The starting design was a 119-residue nanobody against a DUF6894 domain-containing protein from Methylobacterium.

Target: MTVPRDSRSRYRFHCTDGHVAIIDPKGLALADPTQVRFHAVEVALHAMERVGAGLDWSDWIVDVHDAQGRRVLLLAFREIMPLARAA

Starting design: EVQLVESGGGLVQPGGSLTLSCAASGFTFSRYSMAWYRQAPGKKRELVAGITSVVITVYMDSVKGRFTISRDNAKNSVYLQMNSLRAEDTAVYYCAARILRNWDLIQYWGQGTLVTVSS

Modelled complex:
């Protein structure tokens, strides 16, 4: 399989408020930008459920890096918090 | 065991509509994201639409405004309403359950349902 036939790249999905970080230890191999954004939302929901839904997440982000360590997406928890609580 | 059964595929003319359904069992449906993927011949499988446990949705750019993903937790089912269909939407469509636990994502797949958009 050459690079053109294997378009999947590994991304890391870290969560942080600028002071504390929750580090993605493994990352996930994904084929396209829509999958990256979808998983970033899933990671934010997972973090809030696992760490504590009652905490103030409003300054938190999902900070997504590619295999080269380049930032490719920032997702603010506040973008999804009203929807998560309404559900 | 996780089971996903898709239905609703078929042959449709351009501009037409189809509704895909996926019945799920073998896991706590309401806790996890569901998604529709598609794969056309000679192409890689791609995420079409996803829906989280709290009904946050994502769509690939080419289907935004035409496709709508929804879920019914009482029926353990996820749906894809496909409107304004185009020839490039021709593919096998797969339902997927996305089980994220301890930072590990495990995806389970249905068998797929064929959608053909042709004159």
């Amino acid at each position: 399989m050459t690079v053109p036939r294997d378009s999947r790249s590994r991304y890391r999905f870290h969560c942080t408020d600028g002071h504390v970080a929750i580090i993605d230890p493994k990352g996930l191999a994904l084929a396209d930008p829509t999958q990256v954004r979808f998983h970033a939302v899933e990671v934010a929901l997972h973090a809030m459920e696992r760490v504590g839904a009652g905490l103030d997440w409003s300054d938190w982000i999902v900070d997504v890096h590619d295999a080269q360590g380049r930032r490719v997406l920032l997702l603010a928890f506040r973008e999804i918090m009203p929807l998560a609580r309404a559900a | 065991e996780v089971q996903l059964v898709e239905s609703g595929g078929g042959l449709v003319q351009p501009g037409g509509s189809l509704t895909l359904s996926c019945a799920a069992s073998g896991f706590t449906f309401s806790r996890y994201s569901m998604a529709w993927y598609r794969q056309a011949p000679g192409k890689k499988r791609e995420l079409v639409a996803g829906i989280t446990s709290v009904v946050i949705t994502v769509y690939m750019d080419s289907v935004k405004g035409r496709f709508t993903i929804s879920r019914d937790n009482a029926k353990n089912s996820v749906y894809l309403q496909m409107n304004s269909l185009r020839a490039e939407d021709t593919a096998v469509y797969y339902c997927a359950a996305r089980i994220l636990r301890n930072w590990d994502l495990i995806q389970y797949w249905g068998q797929g349902t064929l959608v053909t958009v042709s004159s």

All structures and binding changes here were predicted by computation, not observed in experiments. Numbering runs sequentially along each chain, without an antibody scheme.

The binder lay across the target helix bearing Phe38, Glu42 and His46. CDR2 covered a hydrophobic patch extending to target Leu83, CDR3 reached toward target Ile22 and Lys26, and binder Ser33 and Arg98 converged on target Glu42. Each trial mutated the best design so far, and mutations were carried forward only where stated.

## Trial 1

V54I altered a contact with target Leu45, Ala84 and Ala87, while R98W replaced the arginine that touched target Phe38 and paired with Glu42. Against the starting design, predicted binding was far inferior. No reliable pose emerged, possibly because the salt bridge was gone.

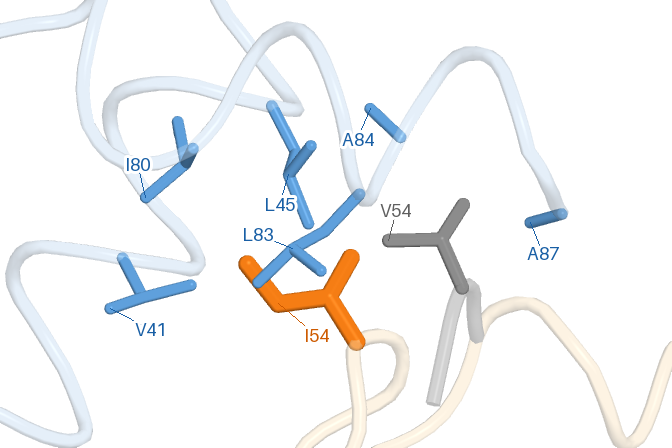
V54I near target Leu45, Ala84 and Ala87, with the old side chain gray, the new orange and target residues blue. In every panel, a dashed line is a polar contact in that particular model; the text goes by what most predictions agree on, which may be fewer bonds.

## Trial 2

S33D, N102P and D104P changed the polar partners of target Glu42, Arg50 and Lys26, respectively. The combination seemed to hurt predicted binding badly. The binder's placement was uncertain, but aspartate may have repelled Glu42, and the prolines may have distorted CDR3.

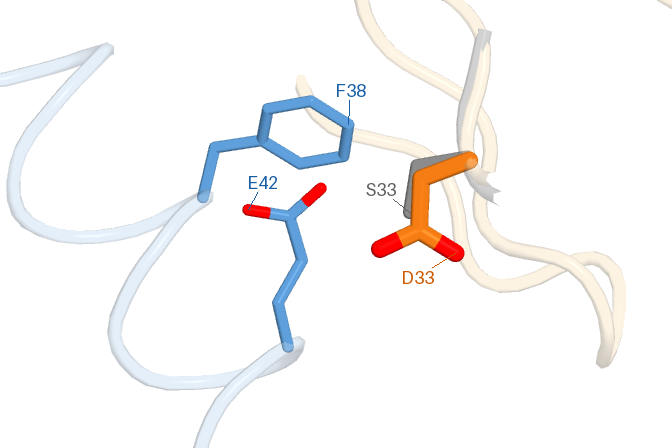
S33D overlaid on the earlier pose, beside target Phe38 and Glu42.

## Trial 3

I51E changed a residue grazing target Phe38, and L100K a leucine nestled among target His39, Glu42, Val43 and His46. They rendered the binder far less potent in the model. The pose shifted, Lys100 kept only Val43 and His46, and binder Arg31 lost its salt bridge to target Glu49. Either new charge may have been costly to bury.

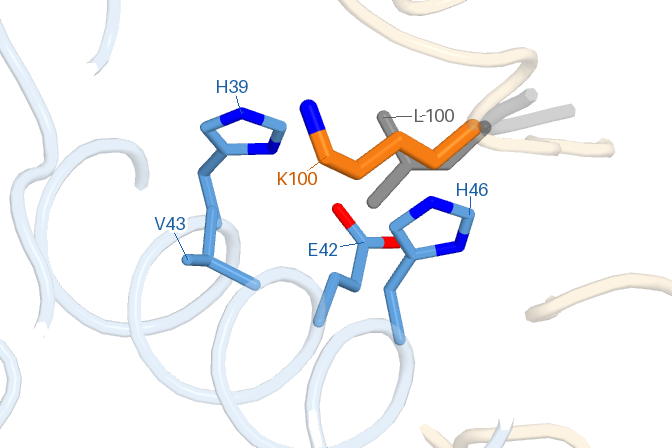
L100K among target His39, Glu42, Val43 and His46.

## Trial 4

S33I removed a hydrogen bond to target Glu42, A35R enlarged a residue skimming target Phe38, and L100H replaced the leucine against the helix. The model suggested severely hindered recognition. It offered no dependable structure, though crowding at the central helix was plausible.

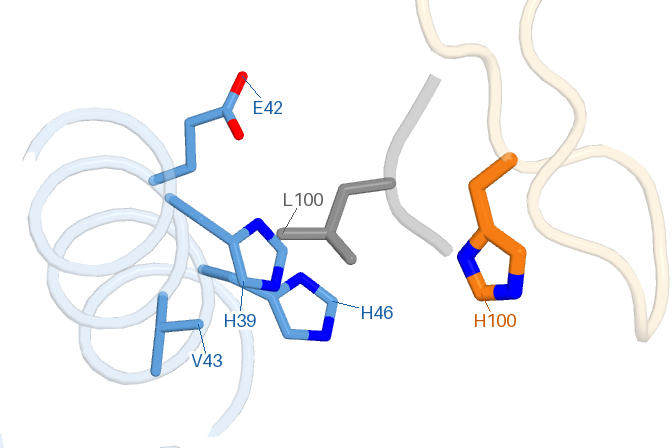
L100H overlaid on the earlier pose, near target His39 and His46.

## Trial 5

I51A and T52V changed residues near target Phe38, the threonine also touching Leu45. W103F shrank the ring against target Ile22, Val43 and His46. Predicted binding was about level with the best design so far. Val52 added target Val41 and Glu42, while Phe103 left the helix to lie along target Ile22 to Pro25. Losses elsewhere, including binder Arg31's salt bridge, may have offset any gains.

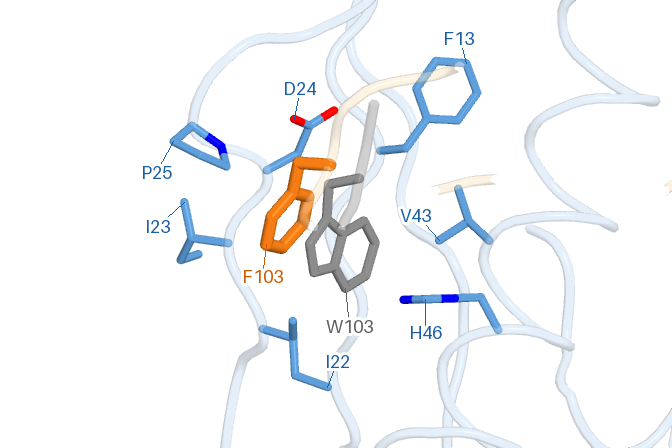
W103F with target Ile22 to Pro25, Val43 and His46.

## Trial 6

G50Y added a ring beside target Phe38, while R98V and L100D replaced two residues contacting target Glu42. Together they appeared very harmful to computed binding. No trustworthy pose resulted; removing a positive charge and adding a negative one near Glu42 probably contributed.

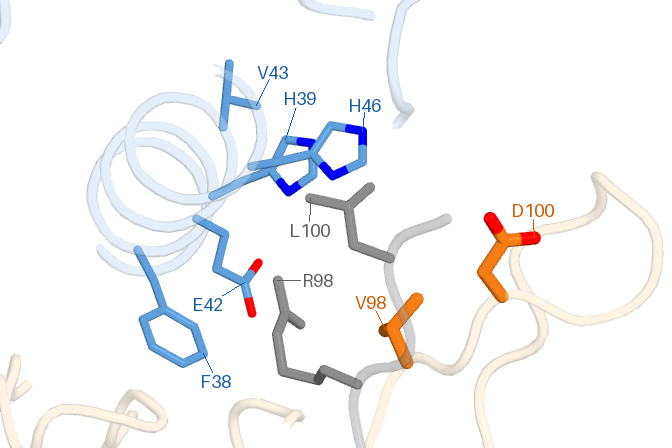
L100D and R98V overlaid on the earlier pose, around target Phe38 and Glu42.

## Trial 7

V54I, beside target Leu45, accompanied R98L and L100H, both at contacts with target Glu42. These left the binder's expected potency much lower. The interface was unresolved, but leucine's inability to form a salt bridge offered one explanation.

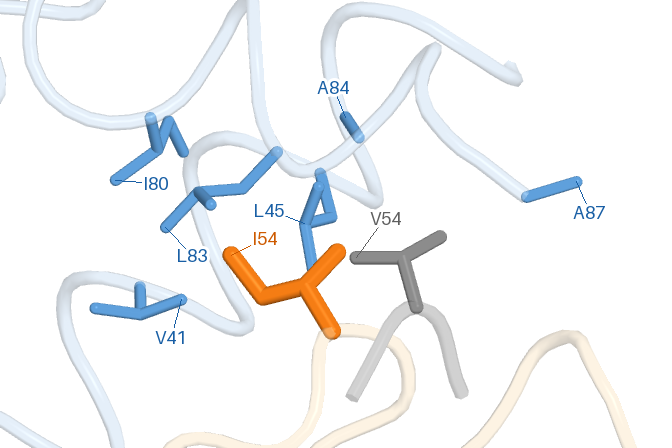
V54I facing target Leu45, Ile80 and Ala84.

## Trial 8

S33Y replaced the serine hydrogen-bonded to target Glu42, and V58W the valine against target Thr34 and Phe38. The model suggested that the pair hindered recognition. Tyr33 touched target Glu42 and Leu45 without the hydrogen bond, while Trp58 kept valine's partners. The lost bond was a plausible cause.

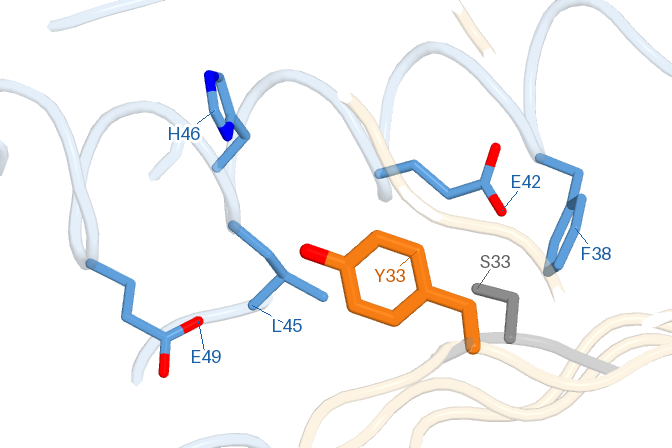
S33Y beside target Phe38, Glu42 and Leu45.

## Trial 9

S33V removed the hydroxyl at target Glu42, I56L reshaped a contact with target Val41, Ile80 and Leu83, and L105D replaced one with target Leu28 and His39. Computed binding fell far below the best design so far. No pose was convincing, perhaps reflecting the lost hydrogen bond or a charge against Leu28.

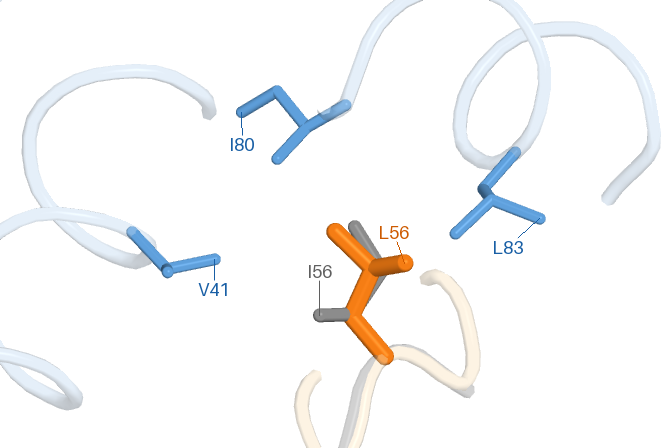
I56L overlaid on the earlier pose, by target Val41, Ile80 and Leu83.

## Trial 10

V58L, R98W and N102Y enlarged residues contacting target Thr34, Glu42 and Arg50, respectively. This seemed to damage predicted binding heavily. The new contacts were uncertain, but aromatic rings probably substituted poorly for the two polar interactions.

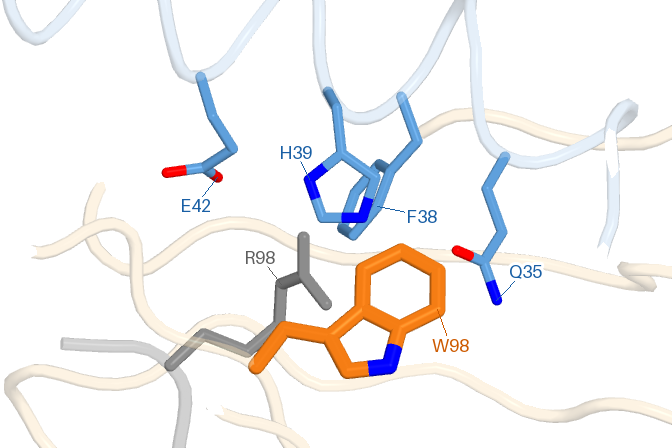
R98W near target Phe38, His39 and Glu42.

## Trial 11

S33K and G50L changed small residues near target Phe38, and V54W the valine against target Leu45. They made the binder much less potent in the model. It could not be placed reliably, and added bulk may have outweighed any attraction between lysine and target Glu42.

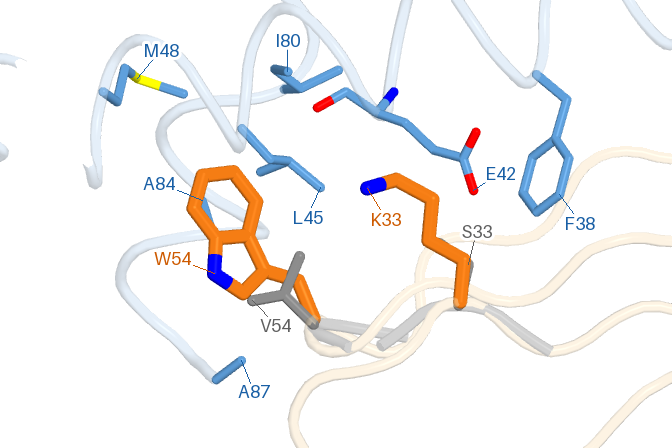
V54W and S33K overlaid on the earlier pose, near target Glu42, Leu45 and Ala84.

## Trial 12

R98T and D104W removed salt bridges to target Glu42 and Lys26, while W103N removed the ring against target Ile22. The model indicated greatly impaired recognition. It settled on no clear pose, plausibly because CDR3 lost several anchors together.

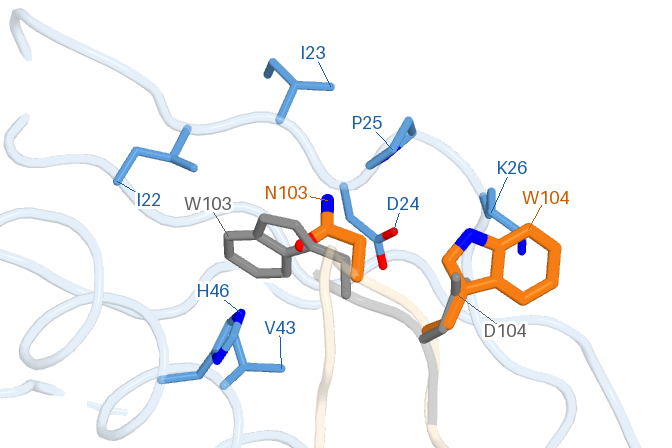
W103N and D104W overlaid on the earlier pose, near target Ile22 and Lys26.

## Trial 13

T52L, N102L and L105H changed partners of target Phe38, Arg50 and Leu28, respectively. Compared with the best design so far, modelled binding was far poorer. Without a dependable structure, crowding and the lost hydrogen bond to Arg50 remained only possibilities.

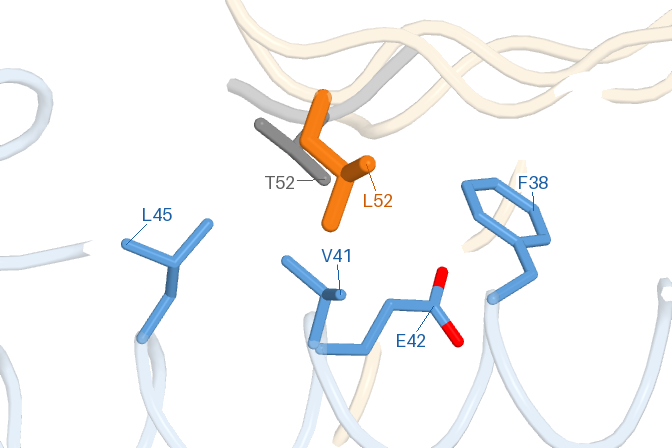
T52L among target Phe38, Val41 and Leu45.

## Trial 14

V58Q replaced the valine against target Thr34 and Phe38, and Y59I a tyrosine that only brushed Thr34. The pair seemed to help predicted binding and was carried forward. Gln58 kept Phe38, Ile59 made no lasting contact, and binder Arg31 added packing against target Glu49. CDR2 lost contacts with target Ile80 and Ala87, so the interface did not readily explain the gain.

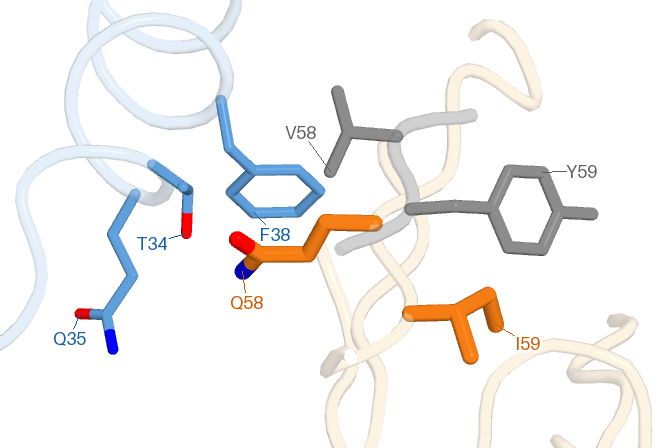
V58Q and Y59I near target Thr34, Gln35 and Phe38.

## Trial 15

R31K, R98L and D104F changed the salt-bridge partners of target Glu49, Glu42 and Lys26. They sharply reduced the binder's predicted potency. No credible pose remained, and the two mutations that removed charge were the likelier causes.

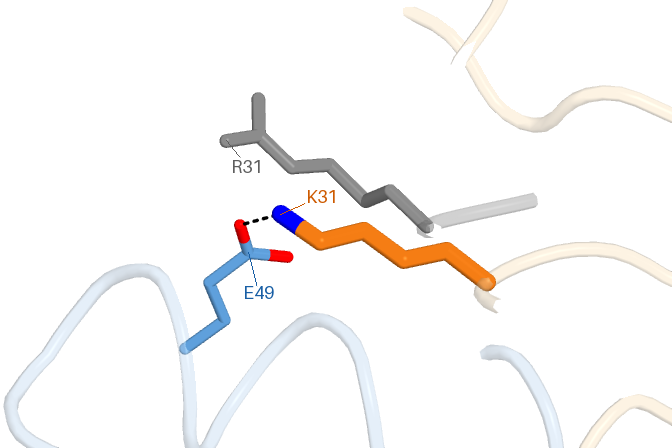
R31K beside target Glu49.

## Trial 16

G50S and S53A altered marginal contacts with target Phe38 and Leu45, respectively, while D104T removed the charge facing target Lys26. The model pointed to much weaker recognition. The geometry was uncertain, but the lost salt bridge or limited room at binder position 50 could have been responsible.

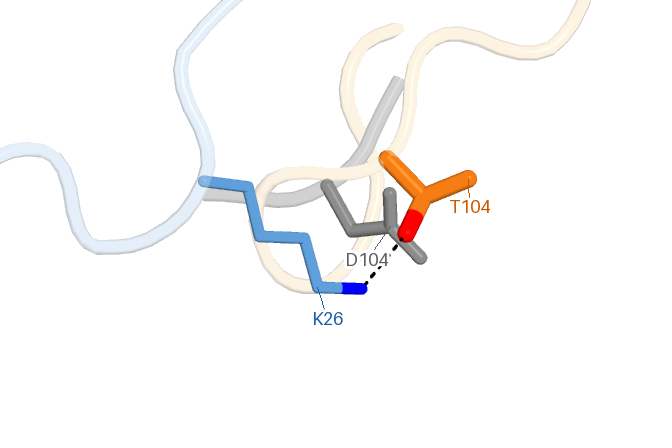
D104T beside target Lys26.

## Trial 17

T52L enlarged a residue then touching target Phe38 and Val41, and D104Y replaced target Lys26's partner. Against the best design so far, predicted binding was greatly inferior. No firm pose emerged. Leucine may have been too large where valine had been tolerated, or the salt bridge may have been needed.

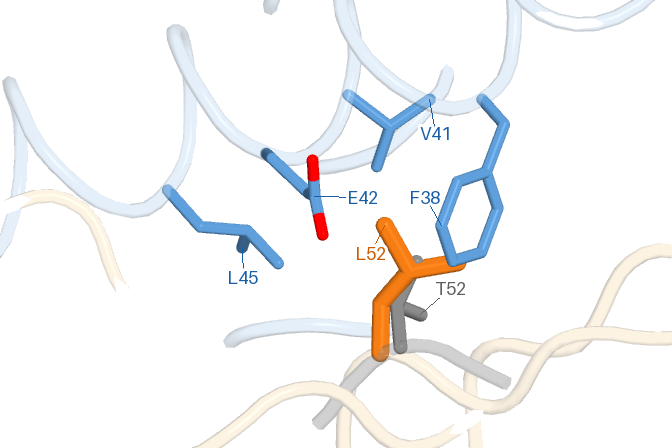
T52L facing target Phe38, Val41 and Glu42.

## Trial 18

S53M changed a residue grazing target Leu45 and Ala87, Q58E added a charge beside target Phe38, and I59Y restored tyrosine where isoleucine had no steady partner. The set appeared to help computed binding and was kept.

Glu58 retained Phe38 and formed a salt bridge with target Arg37, which also hydrogen-bonded to the backbone of binder Tyr59. In the framework, Lys44 gained contact with target Asp6, and Leu47 with target Thr34 and Phe38, although binder Leu100 lost a backbone hydrogen bond to target His46. Met53 only skimmed Leu45, so engaging Arg37 was the likeliest explanation, though no mutation was tested alone.

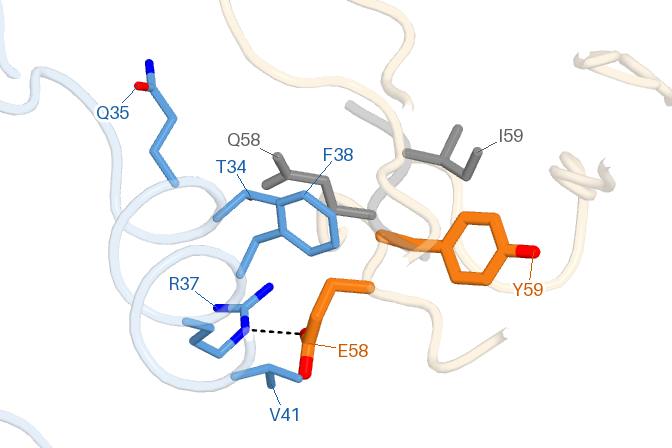
Q58E and I59Y near target Thr34, Arg37 and Phe38.

## What the predictions favored

The best design overall came from trial 18. It differed from the start by S53M and V58E and was predicted to bind far better.

Final design: EVQLVESGGGLVQPGGSLTLSCAASGFTFSRYSMAWYRQAPGKKRELVAGITMVVITEYMDSVKGRFTISRDNAKNSVYLQMNSLRAEDTAVYYCAARILRNWDLIQYWGQGTLVTVSS

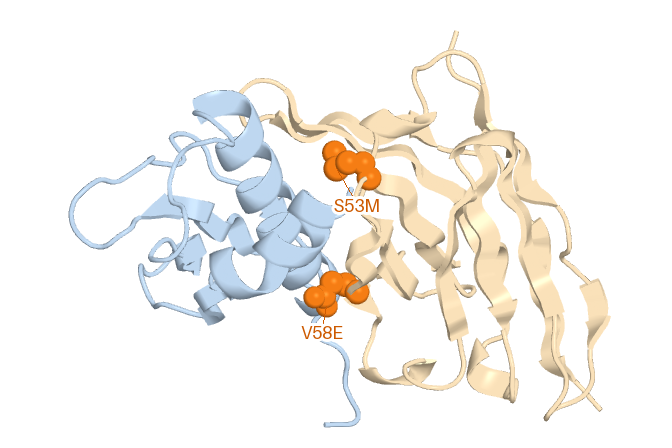
The final complex, with the target pale blue, the binder pale orange and the S53M and V58E side chains as orange spheres.

The predictions favored hydrophobic packing along the target helix, combined with matched polar partners. Binder Ser33 and Arg98 held target Glu42, binder Asp104 paired with target Lys26, and binder Asn102 hydrogen-bonded to target Arg50. Acidic side chains at binder positions 58 and 61 engaged target Arg37.

Aliphatic binder residues supplied much of the packing: Val54 and Ile56 on the patch around target Leu45 and Leu83, and Leu100 and Leu105 around target His39. Valine at binder position 52 and phenylalanine at 103 appeared tolerable.

The predictions disfavored variants that removed the binder's charges at 98 or 104, enlarged positions 33 or 50, placed leucine at 52, or put polar side chains at 100 or 105. Because every trial combined mutations, these preferences for individual positions remained inferences.